The surface this binder covered was a patch of helices and connecting loops on a glyoxalase from Fibrella, where arginines and lysines lay among hydrophobic and aromatic side chains. Every structure and outcome here was computed, and none was checked by experiment.

The target's sequence: MMHDTSQNRDEGLLALRPEVATEPTTSNPAEAFQNGTLRPILKLQNELVLGLFRDYLTKRKQLGLEGRFARLPRPEQEAYIDHSVRTDQKFKNLLVGVVIGQFTTGEWTAFRIDEAELTRRTVQLIVQRLCSQIDLLVH

The starting binder, a miniprotein of 89 residues: GMTIKEFYYERIKPLYGDLIDEETEQAFLNGTPEEVKAFLTKKMKEVKKELDPNSDEFIDKDPFFYPLRVAVKRNFLGMKPGEDDDELN

Structure prediction before any mutation:
């Protein structure tokens, strides 16, 4: 039956979602989507996102004992991450795609209604997550 | 505090030395912090406009200038990392 294929995928995707901390109550739909959809998916995808950014740094010769990223002061490491993810459109699209690829049909529909804002929030969460785990990137 | 020239010799040159060309060095040695920020903004625009994003030169230079500009903003201009990033467009 036609609905079974789409419903089966959606159920499987939701079954993968890790538990996240209790979310604040909000009436803001974008914030609700962020807390109910984006944060669980980013927790699920954490190791892949770290691996993708390490690969990005390696291709740019920024990692390793002589790599400049590892030797930067922490505020400059954070600025590098923020700049790279926000301005390298090919890399930004790759990371956003890693998140979108985990959406149910309903989540994709909701995302499309406010795509510009929810993309912005997705990028912001990716940057925050990478910045909070810099020690894992450089070791 | 430390002058921008002292900052260059003590913090920037040791970290970046093989990527620092003479023009960039002279900007740090001769410019005010505001002038150095403007120079780095100009260089970032040039890199974006003039270099193939897949070339070795782009890969070496694009990630180089942004942290330098942040360092000048933070240490001499009292600015937050994202402040004035609209100038880069």
């Amino acid at each position: 039956m036609m609905h079974d294929t789409s419903q089966n995928r959606d159920e499987g995707l939701l079954a993968l979602r890790p538990e996240v901390a209790t979310e604040p109550t909000t009436s803001n739909p974008a914030e609700a989507f962020q807390n109910g959809t984006l944060r669980p998916i980013l927790k699920l995808q954490n190791e892949l996102v770290l691996g993708l950014f390490r690969d990005y740094l390696t291709k740019r010769k920024q990692l390793g004992l002589e790599g400049r990223f590892a030797r930067l002061p922490r505020p400059e490491q954070e600025a590098y991450i923020d700049h790279s993810v926000r301005t390298d459109q090919k890399f930004k699209n790759l990371l956003v795609g890693v998140v979108i690829g985990q959406f149910t049909t309903g989540e994709w529909t909701a995302f499309r209604i406010d795509e510009a804002e929810l993309t912005r929030r997705t990028v912001q969460l990716i940057v925050q997550r990478l910045c909070s785990q810099i020690d894992l990137l450089v070791h | 505090g430390m002058t921008i020239k002292e900052f260059y010799y003590e913090r920037i040159k040791p970290l970046y030395g093989d990527l620092i060309d003479e023009e960039t060095e002279q900007a740090f040695l001769n410019g005010t912090p505001e002038e150095v920020k403007a120079f780095l903004t100009k260089k970032m625009k040039e890199v974006k406009k003039e270099l193939d994003p897949n070339s070795d030169e782009f890969i070496d230079k694009d990630p180089f200038f942004y942290p330098l500009r942040v360092a000048v903003k933070r240490n001499f201009l009292g600015m937050k990392p994202g402040e004035d990033d609209d100038e880069l467009n």

The binder made contact through its first and fourth helices. From the first, L15, Y16, D18 and L19 gathered around the target's R68, R71 and L72. From the fourth, I59, P63, Y66, P67, V70 and R74 lay across a stretch from the target's R60 to its H83. Each candidate was built on the best design so far, the incumbent, and compared with it.

When the binder carried L15→R + P67→N, its predicted affinity fell sharply. The leucine had rested against the target's R71 and the proline against its L72, and the candidate could not be placed reliably. Both mutations put polar groups at packing positions, but their effects could not be separated.

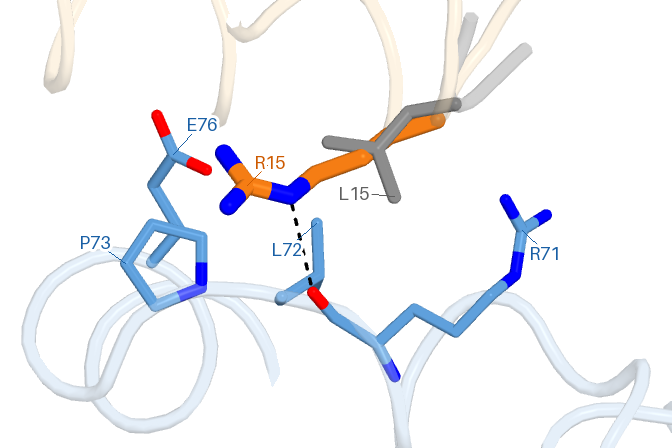
L15→R beside the target's R71, L72, P73 and E76, with the old side chain in gray, the new one in orange and target residues in blue. The close-ups each come from a single predicted structure, whose polar contacts are dashed; the discussion ignores those that don't recur across predictions.

The next mutation was F58→W, and the computed outcome was essentially no change. In the fourth helix, the phenylalanine had made no consistent contact, while the larger tryptophan reached the target's D88. Touching more of the target was evidently not enough, and the incumbent stayed.

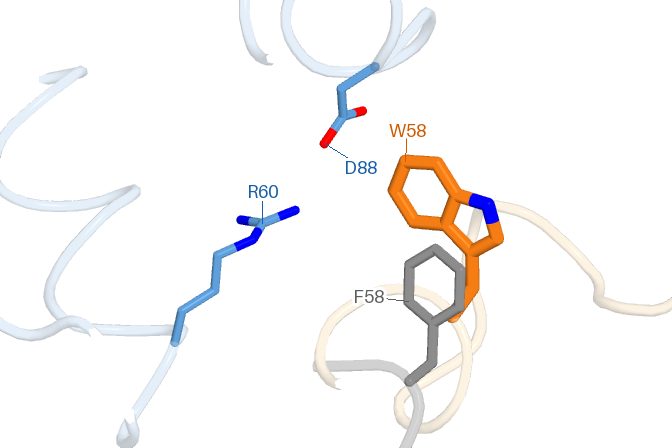
F58→W with the target's R60 and D88.

Here is what P14→R + D18→N did: it lowered predicted affinity. In the first helix, P14 had only grazed the target's R71, while D18 had formed a salt bridge with its R68. No dependable pose emerged. Adding a positive charge and removing a negative one plausibly suited these arginines poorly.

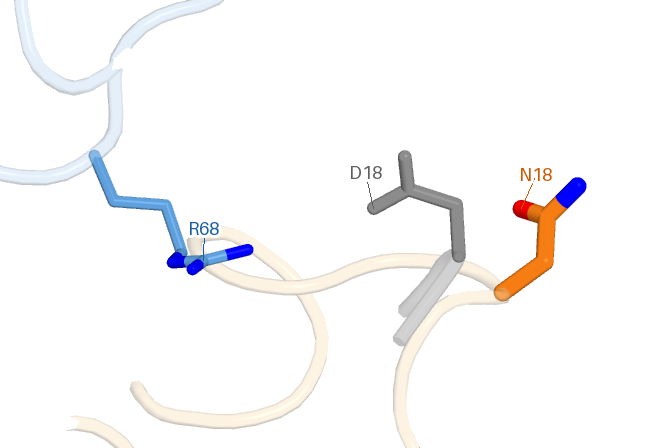
D18→N with the target's R68.

The L15→K candidate's modelled affinity seemed far lower than the incumbent's. The leucine's contact with the target's R71 gave way to an uncertain pose. An arginine offers a hydrocarbon stem that leucine can lie against, whereas lysine probably brought an unwelcome like charge.

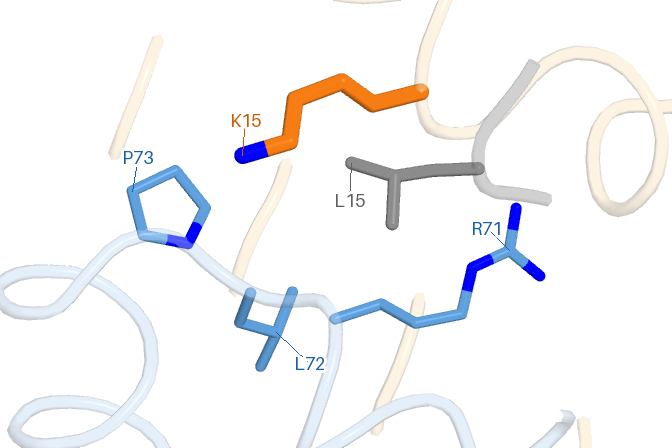
L15→K with the target's R71, L72 and P73.

With D18→N alone, the binder's predicted hold loosened. Asparagine is about the size of aspartate but neutral, so it could not reproduce the salt bridge to the target's R68, and the complex was no longer well defined. That pointed to the charge itself as useful.

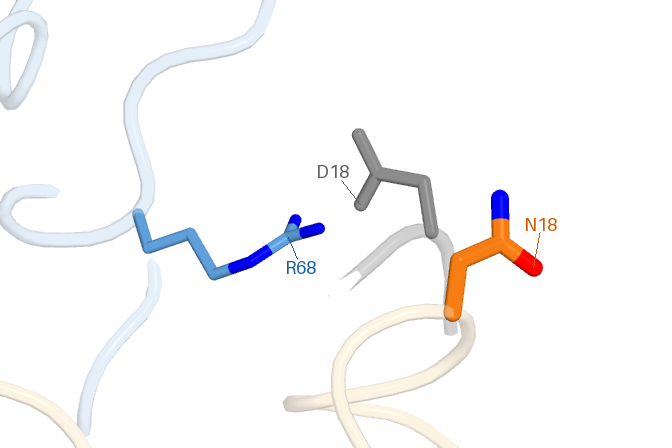
D18→N, as a single mutation, with the target's R68.

Carrying D18→L, the binder was expected to be much weaker. Again an unresolved pose replaced the salt bridge to the target's R68. Leucine offers neither charge nor side-chain hydrogen bonds, which may explain why it fared worse than asparagine.

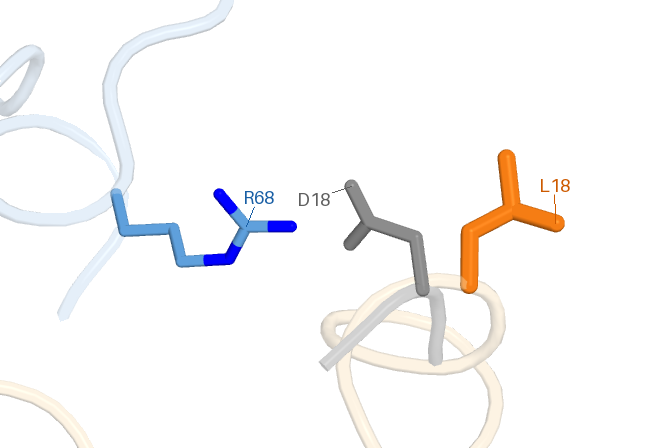
D18→L, laid onto the earlier design's pose, with the target's R68.

When the binder took on Y16→W + Y66→K, its computed affinity dropped. Y16 had lain against the target's R68 and L72, and Y66 against its A79 and H83. The candidate found no trustworthy placement. Extra bulk at 16 or a charge replacing the ring at 66 could have been responsible.

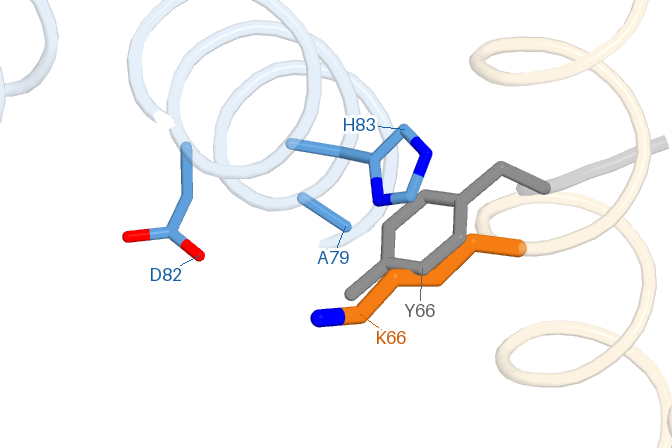
Y66→K with the target's A79, D82 and H83.

Then came P67→M, and the predicted outcome was a large improvement. Proline had touched the target's L72, and methionine kept that contact while extending to its E76. Elsewhere, the binder's D56 and D60 gained salt bridges to the target's R60, and I59 met the target's D88. A flexible hydrophobic chain probably filled this space better, and removing proline may also have steadied the fourth helix. This became the incumbent.

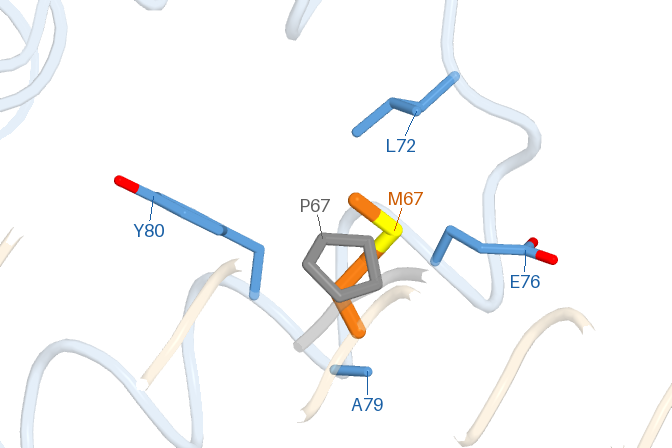
P67→M with the target's L72, E76, A79 and Y80.

What M67→K did was cut predicted affinity steeply. Methionine's packing against the target's L72 and E76 gave way to no reliable pose. Lysine is similarly long and also removes the original proline, so length and helix regularity seemed insufficient. The site apparently wanted a nonpolar side chain, even with a glutamate nearby.

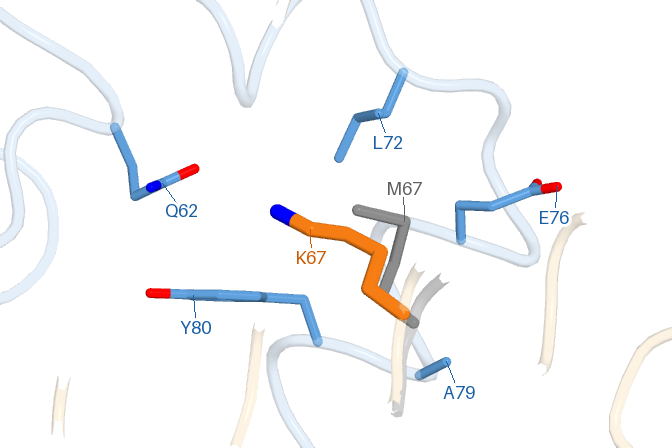
M67→K, laid onto the earlier design's pose, with the target's Q62, L72, E76, A79 and Y80.

For L15→N + Y66→Q, modelled affinity appeared far below the incumbent's. L15 had packed against the target's R68 and R71, with a backbone hydrogen bond to R68, while Y66 had covered its A79 and H83. With amides at both positions the placement became uncertain, plausibly through lost hydrophobic surface, though neither mutation could be singled out.

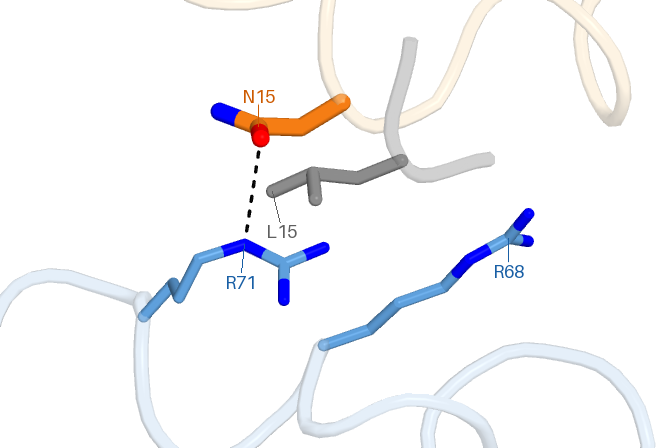
L15→N with the target's R68 and R71.

With Y16→L + Y66→A in place, the predicted hold slackened greatly. One ring had met the target's R68 and L72, the other its A79 and H83, and without them no convincing complex formed. Both replacements were nonpolar, suggesting that size or shape mattered at one or both sites.

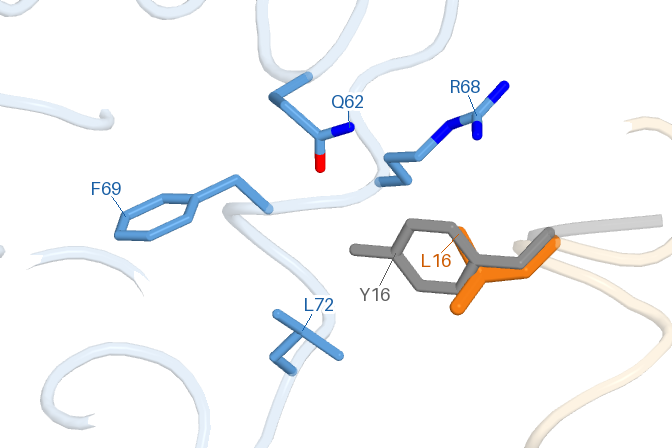
Y16→L, laid onto the earlier design's pose, with the target's Q62, R68, F69 and L72.

Bearing L40→F, the binder was predicted to be stronger. This position, in the third helix, made no lasting target contact before or after, and the binder's D56 actually lost its salt bridge to the target's R60. The contacts did not explain the gain, though better packing inside the binder was one possibility. It became the incumbent, carrying M67 and F40.

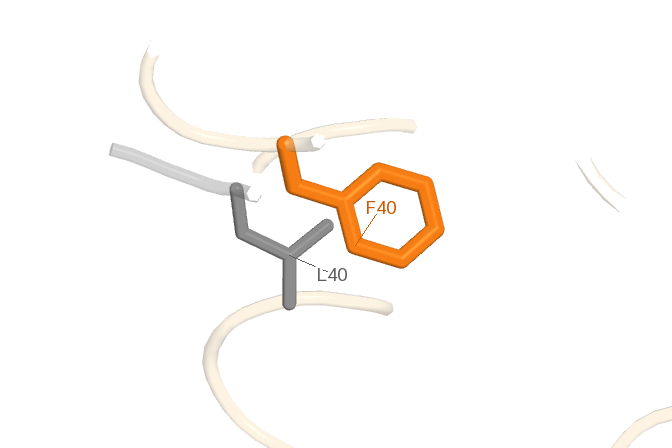
L40→F, with no target residue close enough to be drawn.

When D62→N was introduced, computed affinity fell. In the fourth helix, both aspartate and asparagine hydrogen-bonded to the target's H83. The binder's P63 gained contact with that histidine, while F58 lost contact with the target's T87. The surviving hydrogen bond did not guarantee an equally good fit, and the cause of the decline remained unclear.

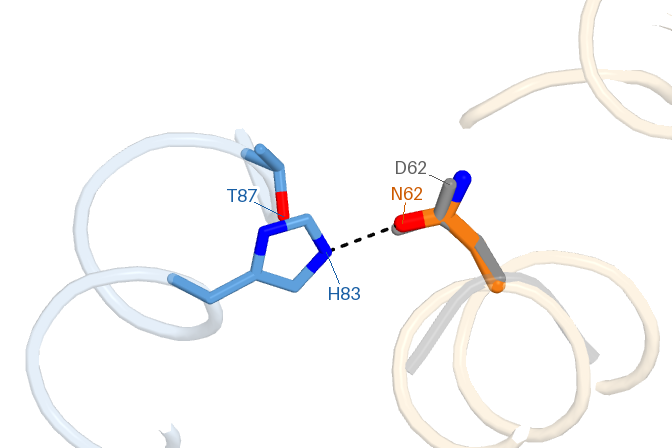
D62→N with the target's H83 and T87.

Another change was D62→H + P63→S, and the predicted result was an improvement. Histidine kept the hydrogen bond to the target's H83 and also packed against it. Serine traded proline's contact with the target's Y80 for its own hydrogen bond to H83. Farther off, the binder's N54 gained a backbone hydrogen bond to the target's K90, D56 recovered its salt bridge to R60, and I59 reached T87. Fuller engagement of H83 may have helped, but neither mutation could claim the credit alone. Both entered the new incumbent.

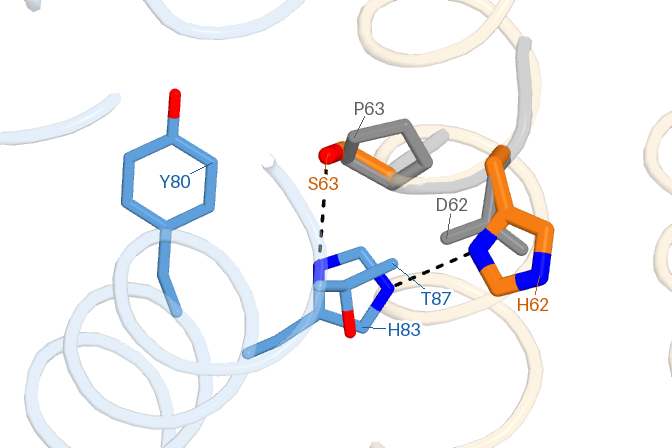
D62→H + P63→S with the target's Y80, H83 and T87.

As for P14→W, it left predicted affinity about where it was. Tryptophan turned a glancing touch on the target's R71 into real packing. Meanwhile the binder's P81 gained contact with the target's A79, Y66 lost it, and S63 lost its hydrogen bond to the target's H83. Gains and losses may have cancelled, and the mutation was not kept.

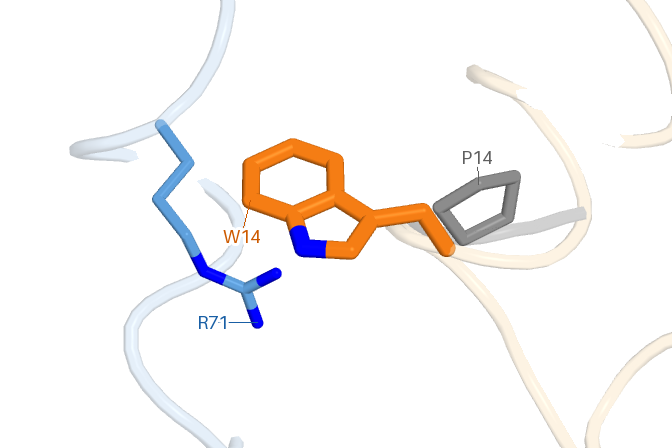
P14→W with the target's R71.

The A71→N candidate's modelled affinity looked much the same as the incumbent's. In the fourth helix, alanine had scarcely reached the target's E76, whereas asparagine hydrogen-bonded to it. The binder's P81 met the target's A79, but S63 lost its bond to the target's H83. A new polar contact often gains little because water already serves those groups, and the incumbent stood.

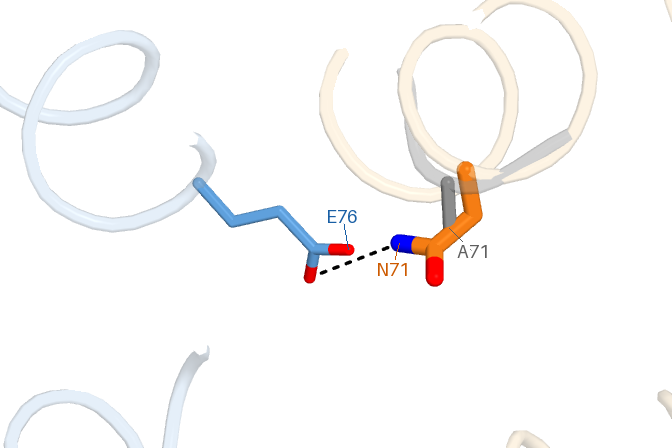
A71→N with the target's E76.

With Y16→F + Y66→F present, the predicted hold stayed about level. F16 lay against the target's L63 and R68, and F66 against its A79 and H83, just as the incumbent's tyrosines had. The binder's R74 and P81 also picked up the target's P73 and A79, respectively. The hydroxyl groups seemed dispensable as long as the rings remained, but the candidate was not adopted.

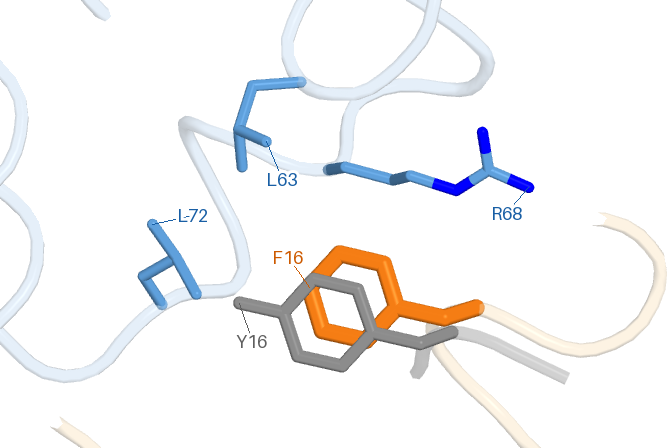
Y16→F with the target's L63, R68 and L72.

Carrying Y16→L alone, the binder was expected to be weaker. Leucine only brushed the target's L63 and R68, where tyrosine had packed against both. The binder's M67 shifted from the target's Y80 to its L72, while S63 gained the target's Y80 and A71 its E76. These additions did not compensate, suggesting that position 16 needed the reach and flat face of a ring.

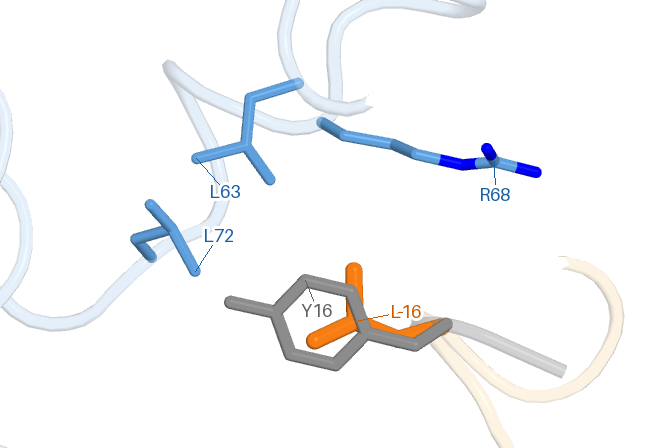
Y16→L with the target's L63, R68 and L72.

When the binder carried F64→Q, its computed affinity held roughly steady. Phenylalanine, in the fourth helix, had leaned on the target's Q62, and glutamine found no stable partner. The binder's D60 lost packing against the target's R60 and K61, along with a hydrogen bond to the K61 backbone, while M67 gained the target's A79. The contacts did not show why these losses cost so little, and the incumbent remained.

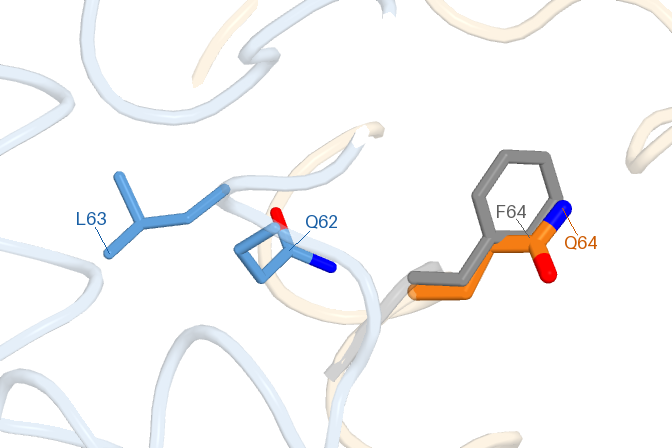
F64→Q with the target's Q62 and L63.

The best design overall therefore carried L40→F + D62→H + P63→S + P67→M. It was predicted to bind far better than the start, with a confidently modelled interface.

Its sequence: GMTIKEFYYERIKPLYGDLIDEETEQAFLNGTPEEVKAFFTKKMKEVKKELDPNSDEFIDKHSFFYMLRVAVKRNFLGMKPGEDDDELN

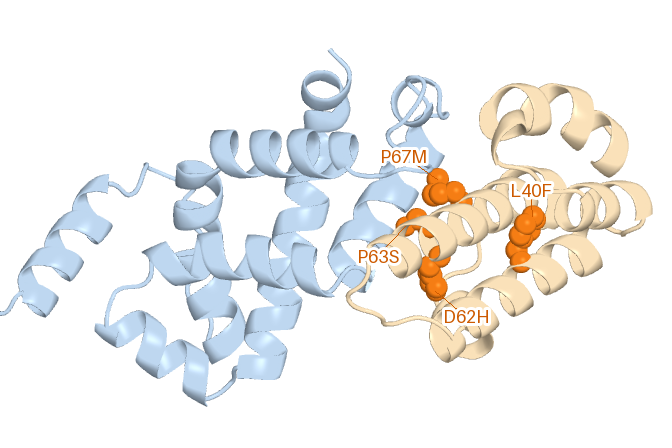
The whole final complex, with the target in pale blue, the binder in pale orange and the side chains that differ from the start as orange spheres.

So what did this target want? On the binder's first helix, the predictions favored a cluster around the target's R68 and R71: leucine at 15, a tyrosine or phenylalanine ring at 16, and a negative charge at 18 to pair with R68.

On the fourth helix, they favored a flexible hydrophobic side chain at 67, where methionine gave the clearest gain and finally sat among the target's L63, E76 and Y80. An aromatic ring at 66 covered the target's A79 and H83, although that position was only changed alongside others. Histidine at 62 and serine at 63 were favored as a pair facing H83. The binder's D56 and D60 paired with the target's R60, and R74 with its E76, but these were never tested by mutation. Away from the interface, phenylalanine was preferred at 40.

The predictions argued against lysine at 15 or 67, a neutral residue at 18, leucine at 16 and asparagine at 62. Extra contacts from 14, 58 or 71 brought no clear benefit, and the ring at 64 was replaceable. Above all, they favored well-fitted nonpolar side chains at the main packing sites, with an acidic partner for the target's R68.